Side-chain substitutions in a nanobody against olive Membrin-11-like

Target, Membrin-11-like from Olea europaea subsp. europaea: MATGGGGNLSELYSNSKRLLLKTRDALERLERLEYKSSSVSSSLSTSNGVVSGTSDDPSIVIRRDIIQIQSLCSDMDRLWRSIAAKSQRDLWKIKVKQVAEEVDSLKASLDKYVSRHQ

Starting nanobody, numbered sequentially along its chain: QVQLVESGGGLVQAGGSLRLSCAASGRTSDILGMGWFRQAQGKEREFVATINVSLDTAYYTNSVKGRFTISRDDATNTVYLQMNSLKPEDTAIYYCAATVPLSVLEAYRPEEYNYWGQGTQVTVSS

A model of the two together, with the target as the first chain:
């Protein structure tokens, strides 16, 4: 049963790059709130931008999105290996590897953030 | 710990329209995908449509493309299935499903979904 074209390599790649950008922005935002929290040493705590392990915790959403990118990488790995033309297969191998490296970097950054707050 | 409640099913004439709703409650921040499956009498549960929360993309089975539209309201964690140009072969129990999908390529498989609603009957008369 066909799923309506959402599974082609180029579309998966475009989606992975878009989600990487979204996830990077979310993590930067989360780290910015950490900075604000640590700089409010008096009782002038305005936002209490609490980013903890509670429901709707931004770190949980970021981890969810990282898992989705990792799944896209796995899907793309299945697809590029079956490309018959060598030049296209080699091109896509590199593109998918770059996505995998980027998501690994985001995961490491999130793991450090979570470690500092757990 | 996620509960799904469908509504909006019923009886409709061929060519008509229905809008199904699925409200998710509980620990909904873990959900990466929400969608619809259907099961006609005597048949296996089959994929209809899913929307990926992280990607904000929709996927459809071929027989409903152009007729059905899936959408999601982030504020309420509610997914809708707008069903237009209904045919008697669309008659089935429609189930809402939710998951953390690991594969876009496998999103059509019921085994990829962890949470299911009770189902709502859609009957399309000729």
């Amino acid at each position: 049963m066909a799923t309506g074209g959402g599974g082609n390599l180029s579309e998966l790649y475009s989606n992975s790059k878009r989600l990487l950008l979204k996830t990077r922005d979310a993590l930067e935002r989360l780290e910015r709130l950490e900075y604000k929290s640590s700089s409010v040493s008096s009782s002038l705590s305005t936002s209490n931008g609490v980013v903890s392990g509670t429901s709707d915790d931004p770190s949980i959403v970021i981890r969810r999105d990282i898992i989705q990118i990792q799944s896209l990488c796995s899907d793309m790995d299945r697809l590029w290996r079956s490309i018959a033309a060598k030049s296209q297969r080699d091109l896509w191998k590199i593109k998918v590897k770059q996505v995998a490296e980027e998501v690994d970097s985001l995961k490491a950054s999130l793991d450090k953030y979570v470690s500092r707050h757990q | 710990q996620v509960q799904l409640v469908e509504s909006g099913g019923g009886l409709v004439q061929a060519g008509g329209s229905l809008r199904l709703s699925c409200a998710a409650s509980g620990r909904t921040s873990d959900i990466l995908g929400m969608g619809w499956f259907r099961q006609a009498q005597g048949k296996e549960r089959e994929f209809v449509a899913t929307i990926n929360v992280s990607l904000d993309t929709a996927y459809y089975t071929n027989s409903v493309k152009g007729r059905f539209t899936i959408s999601r309201d982030d504020a309420t964690n509610t997914v809708y299935l707008q069903m237009n140009s209904l045919k008697p072969e669309d008659t089935a129990i429609y189930y809402c499903a939710a998951t953390v999908p690991l594969s876009v390529l496998e999103a059509y498989r019921p085994e990829e979904y962890n949470y299911w609603g009770q189902g709502t009957q859609v009957t399309v008369s000729s």

All structures and effects on binding described here were computed, and none was tested by experiment.

1. Asp30Ser changed a CDR1 residue that only grazed target Ile60 and Arg64. Predicted affinity fell sharply, and the starting nanobody remained the parent sequence. The mutant could not be placed reliably on the target. Aspartate may have offered a useful negative charge near Arg64, since electrostatic attraction does not require tight packing.

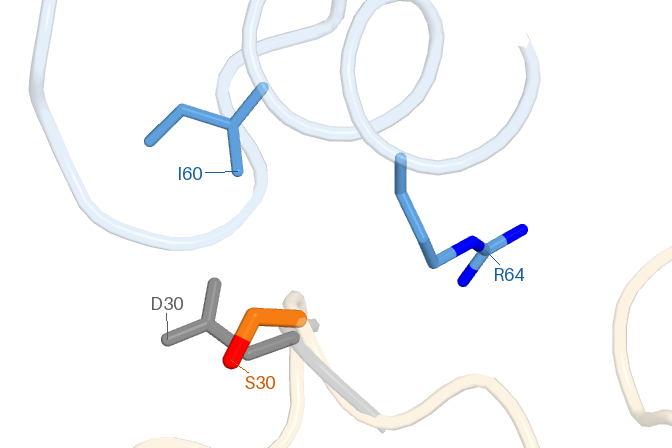
Asp30Ser overlaid on the parent pose near target Ile60 and Arg64, with the old side chain gray, the new one orange and target residues blue. Only one of the repeated predictions is pictured each time, with dashes for its possible hydrogen bonds; the description keeps to bonds found in a majority of the models.

2. Gly33Ala added a methyl group at a CDR1 position that had no stable contact with the target. The mutant ranked far worse and was dropped. Its binding mode was uncertain, and contacts did not explain the loss. The loop may have needed glycine's small size or its unusual range of backbone angles.

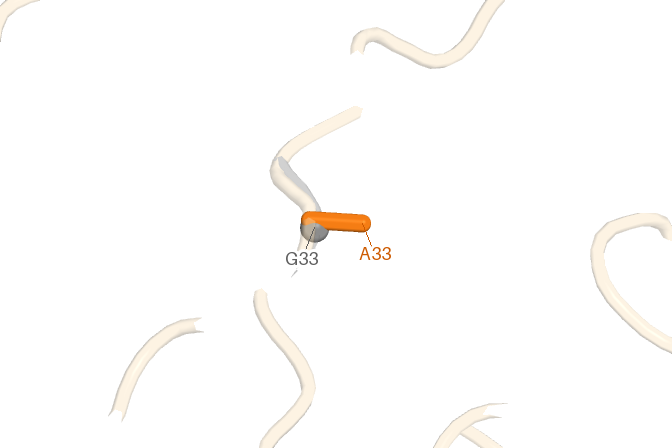
Gly33Ala overlaid on the parent pose, with no target residue near enough to draw.

3. Pro101Leu replaced a CDR3 residue that made no lasting contact with the target. Predicted binding was greatly improved, and this mutant became the parent sequence. Leucine only brushed target Ile67 and Ser71. Elsewhere, binder Tyr108 gained packing against target Ala2, binder Leu55 lost its packing against target Leu72, and the backbone of binder Leu105 lost its hydrogen bond to target Asp75. These exchanges hardly explained so large a gain; removing the proline ring may have let CDR3 settle more favorably.

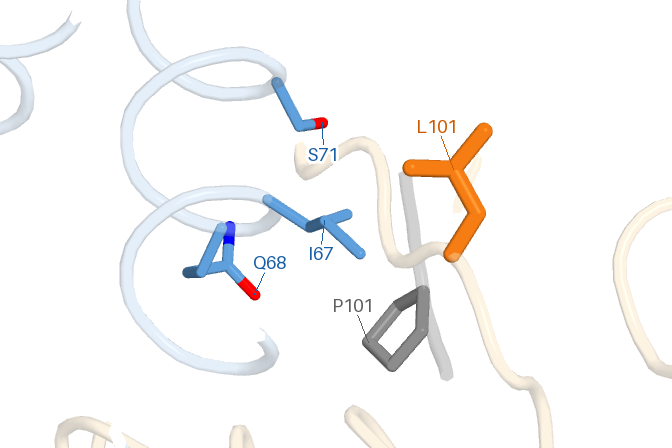
Pro101Leu with target Ile67, Gln68 and Ser71.

4. Ser29Phe, made on the new parent sequence, put an aromatic ring in CDR1 where serine had lightly touched target Ile60 and Arg64. The mutant was expected to be a weaker binder and was not kept. Phenylalanine packed against Ile60, but binder Ser54 no longer packed against target Gln68. The new hydrophobic contact may have come at the expense of the fit of CDR2.

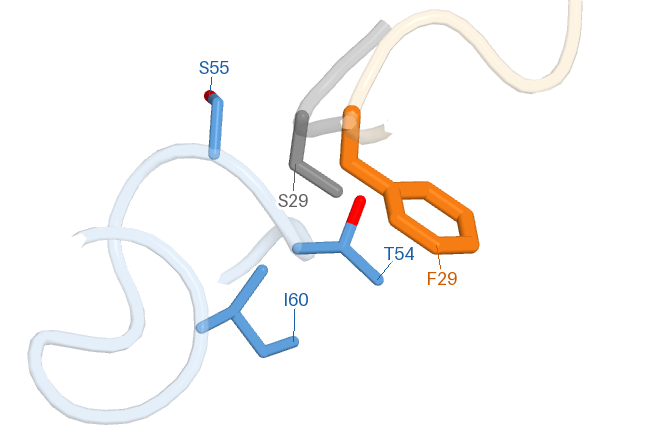
Ser29Phe with the target's Thr54, Ser55 and Ile60.

5. Leu55Ala shortened a CDR2 side chain that rested against target Asn15 and Leu19. The substitution was predicted to be severely damaging, so leucine stayed. No dependable model of the complex emerged. Alanine was probably too short to cover this patch of helix and shield Leu19 from water.

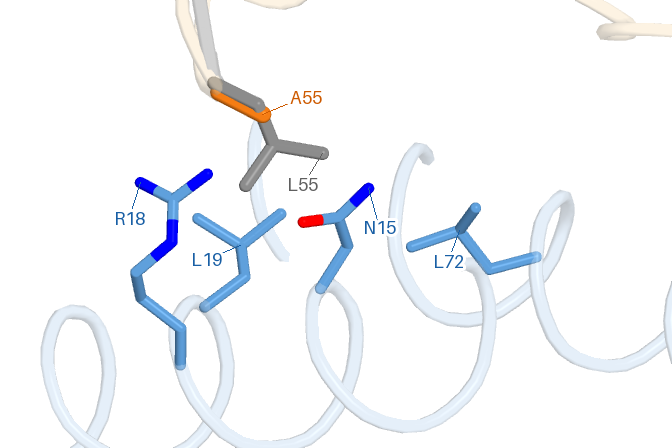
Leu55Ala overlaid on the parent pose, with target Asn15, Arg18, Leu19 and Leu72.

6. Asn52Leu exchanged a CDR2 amide, hydrogen-bonded to target Gln68, for a hydrocarbon of similar size. Predicted binding was greatly reduced, and the parent sequence stood. The mutant's position on the target was unresolved. Leucine's side chain cannot form hydrogen bonds, so it probably left Gln68 without a polar partner here.

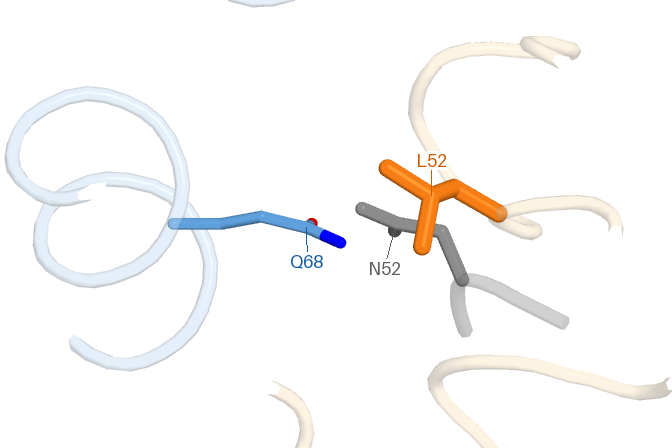
Asn52Leu with target Gln68.

7. Val104Leu lengthened a CDR3 residue that packed against target Leu12 and hydrogen-bonded through its backbone to target Asp75. This mutant ranked far worse and was discarded. It had no well-defined binding mode. Both residues are hydrophobic, which suggested that valine's compact shape, branched close to the backbone, mattered to the fit.

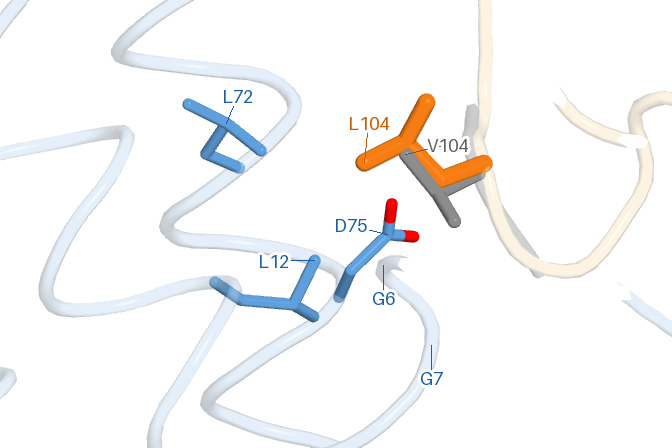
Val104Leu overlaid on the parent pose, with target Leu12, Leu72 and Asp75.

8. Val104Pro placed a ring at the same position, where valine met target Leu12 and Asp75. Predicted affinity fell steeply, and valine was retained. The complex could not be modeled with confidence. Proline lacks a backbone amide hydrogen, so besides changing the side chain's shape it probably removed the hydrogen bond to Asp75.

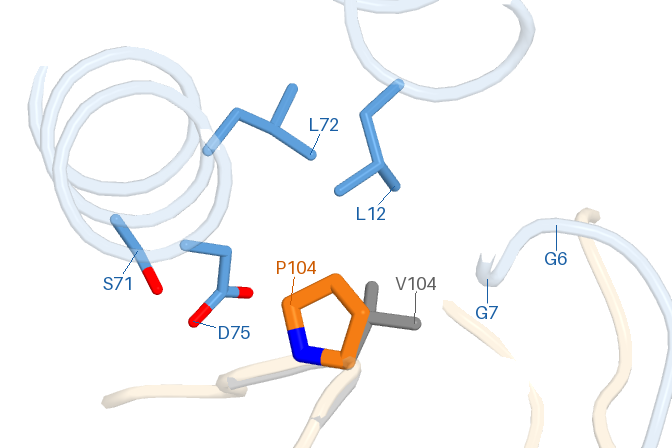
Val104Pro overlaid on the parent pose, with target Leu12, Ser71, Leu72 and Asp75.

9. Ser54Thr added a methyl group to a CDR2 serine that packed against target Leu19 and Gln68, hydrogen-bonded to target Asp65 and made a backbone hydrogen bond with target Lys22. The mutant was expected to be a much weaker binder and was set aside. The nanobody shifted, and threonine kept only the Leu19 contact. Binder Leu102 also lost a backbone hydrogen bond to Gln68, and binder Tyr108 left target Ala2. The site seemed too tight for a branched residue, even one with a hydroxyl.

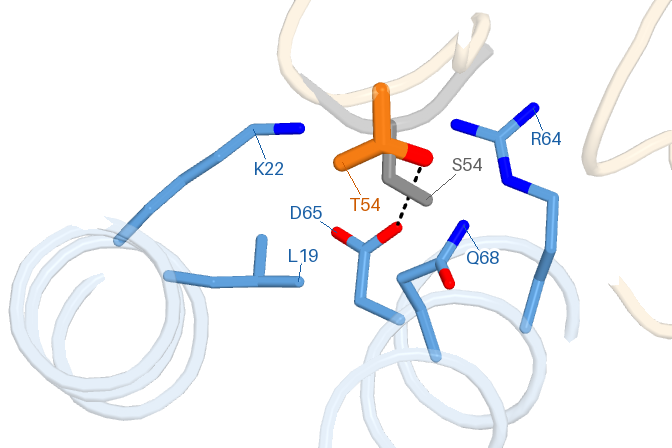
Ser54Thr with target Leu19, Lys22, Arg64, Asp65 and Gln68.

10. Leu105Arg introduced a positive charge in CDR3, where leucine lay against target Asp75, Arg78 and Leu79. It was predicted to be highly damaging and was not carried forward. No reliable bound arrangement was found. Any attraction to Asp75 was probably outweighed by repulsion from Arg78 and poorer nonpolar packing against Leu79.

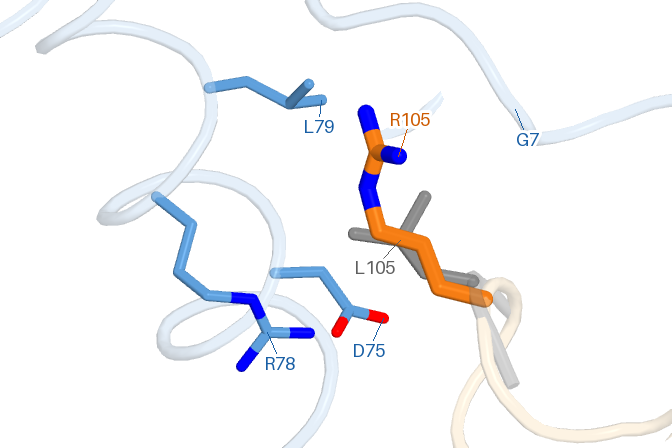
Leu105Arg with target Gly7, Asp75, Arg78 and Leu79.

11. Ile31Thr put a smaller, more polar residue at a CDR1 position in marginal contact with target Arg64. Predicted binding was much reduced, so isoleucine remained. The mutant's placement was uncertain, which so slight a contact did not explain. Isoleucine may have supported the loop through packing within the nanobody.

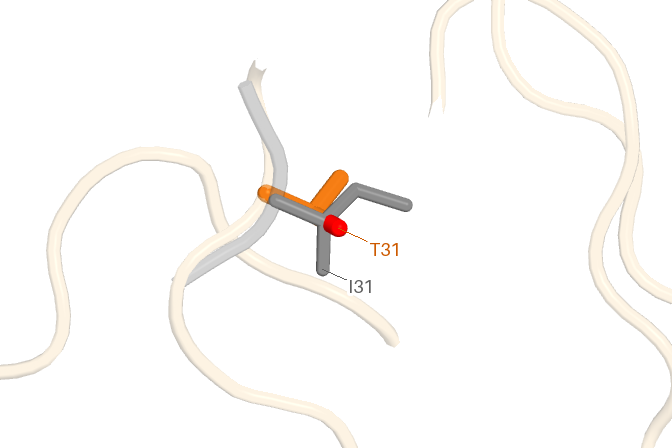
Ile31Thr overlaid on the parent pose, with no target residue close enough to show.

12. Ser54Tyr brought a large ring into the CDR2 site where serine contacted target Leu19, Lys22, Asp65 and Gln68. The mutant ranked far below the parent sequence, which was kept. Modeling gave no trustworthy complex. As with threonine, the likely problem was bulk, and tyrosine's hydroxyl would also lie too far from the backbone to stand in for serine's.

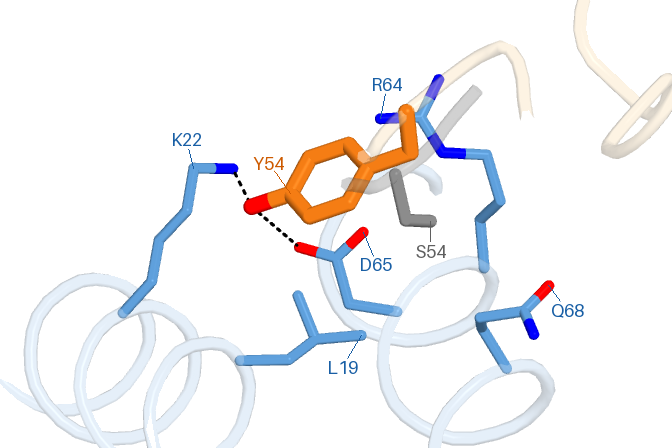
Ser54Tyr with target Leu19, Lys22, Arg64, Asp65 and Gln68.

13. Val104Lys put a long, charged side chain in place of the valine that packed against target Leu12 and bonded through its backbone to target Asp75. Predicted affinity fell, though less than with leucine or proline, and valine stayed. Lysine preserved those contacts and added a hydrogen bond to target Asn8 and a salt bridge with target Glu11, while binder Tyr108 lost contact with target Ala2. The polar additions may have partly compensated for losing valine's compact fit.

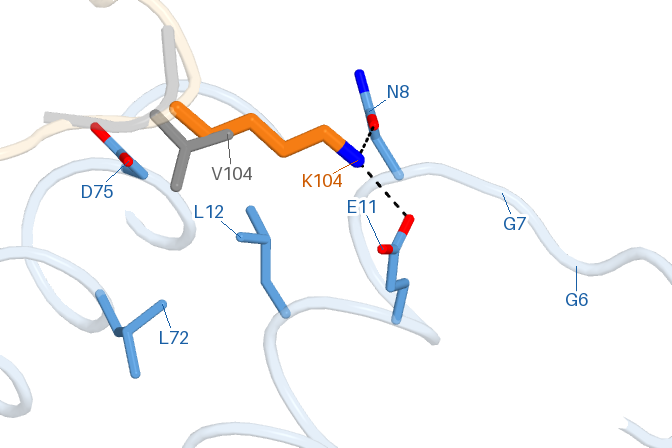
Val104Lys with target Asn8, Glu11, Leu12 and Asp75.

14. Leu105Tyr set an aromatic side chain where leucine packed against target Asp75, Arg78 and Leu79. A much weaker binder was predicted, and the parent sequence was unchanged. The mutant found no clear seat on the target. A flat, rigid ring with a polar tip probably could not reproduce leucine's packing.

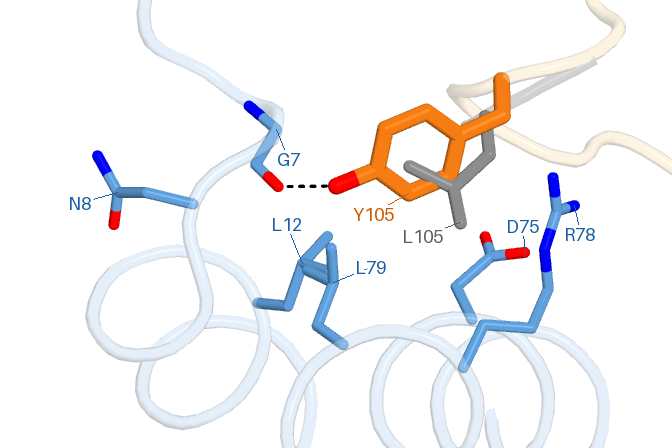
Leu105Tyr with target Leu12, Asp75, Arg78 and Leu79.

15. Leu105Gln offered the same target patch, Asp75, Arg78 and Leu79, a neutral polar residue close to leucine in size. Predicted binding was strongly reduced, and leucine was again kept. The bound geometry was uncertain. Together with arginine and tyrosine, glutamine suggested that this position needed both leucine's shape and its nonpolar character.

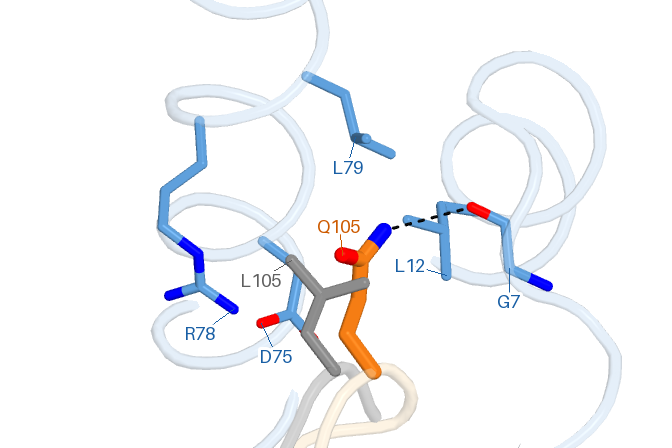
Leu105Gln with target Leu12, Asp75, Arg78 and Leu79.

16. Leu102Phe enlarged a CDR3 residue that made backbone hydrogen bonds with target Gln68 and Ser71. The substitution was predicted to be advantageous and joined Pro101Leu in the parent sequence. Phenylalanine kept the bond to Ser71 and packed against Gln68 instead of hydrogen-bonding to it, while binder Tyr108 lost its packing against target Ala2. The broad ring may have covered the glutamine well enough to outweigh these losses.

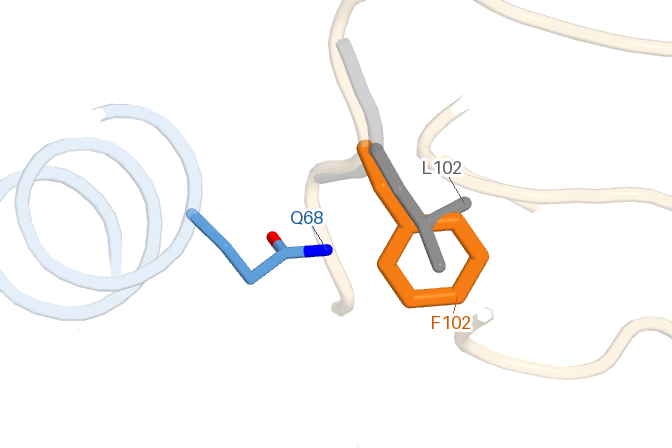
Leu102Phe with target Gln68.

17. Ser103Asp placed a carboxylate in CDR3, where serine hydrogen-bonded to target Asp75. Against the updated parent sequence, the mutant ranked far worse and was rejected. No convincing complex was obtained. Aspartate probably both removed a hydrogen-bond donor and set a negative charge against that of Asp75.

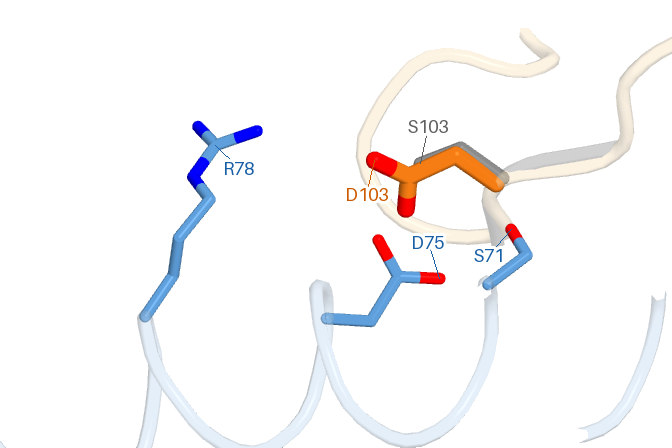
Ser103Asp overlaid on the parent pose, with target Ser71, Asp75 and Arg78.

The best design overall carried Pro101Leu and Leu102Phe. It ranked far better than the starting nanobody in predicted binding, and its interface was modeled with confidence.

Final sequence: QVQLVESGGGLVQAGGSLRLSCAASGRTSDILGMGWFRQAQGKEREFVATINVSLDTAYYTNSVKGRFTISRDDATNTVYLQMNSLKPEDTAIYYCAATVLFSVLEAYRPEEYNYWGQGTQVTVSS

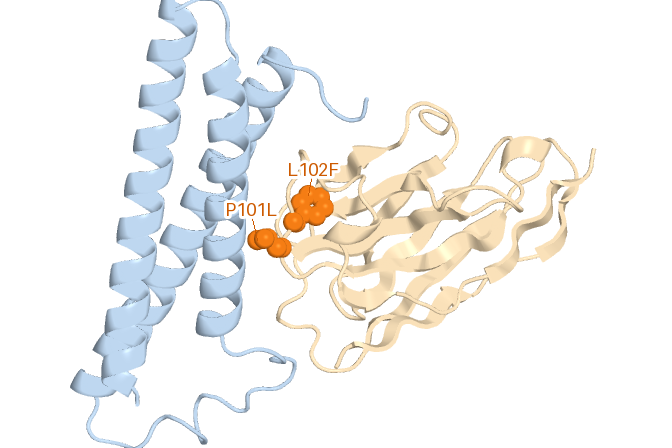
The final complex, with the target pale blue, the binder pale orange and the side chains from Pro101Leu and Leu102Phe as orange spheres.

The predictions favored a binder that held this helical surface mainly through CDR2 and CDR3. In CDR2, they favored a hydrogen-bonding Asn52 facing target Gln68, a small Ser54 bonding to target Asp65 and Lys22, and a hydrophobic Leu55 over target Asn15 and Leu19. In CDR3, they favored leucine over proline at 101, an aromatic Phe102 against target Gln68, a Ser103 hydroxyl for target Asp75, a compact Val104 on target Leu12 with its backbone free to bond to Asp75, and an aliphatic Leu105 against target Arg78 and Leu79. Binder Leu32 packed against target Arg64 and Ile67, and binder Glu106 formed a salt bridge with target Arg78, but neither was varied.

The predictions disfavored extra bulk at binder positions 29, 54 and 104, a nonpolar residue at 52, a shortened side chain at 55, negative charge at 103, proline at 104, and polar or aromatic replacements at 105. They also favored keeping binder Asp30, Ile31 and Gly33, although these made little or no contact with the target. Sparse contact did not make a position safe to change, and added contacts did not guarantee higher predicted affinity.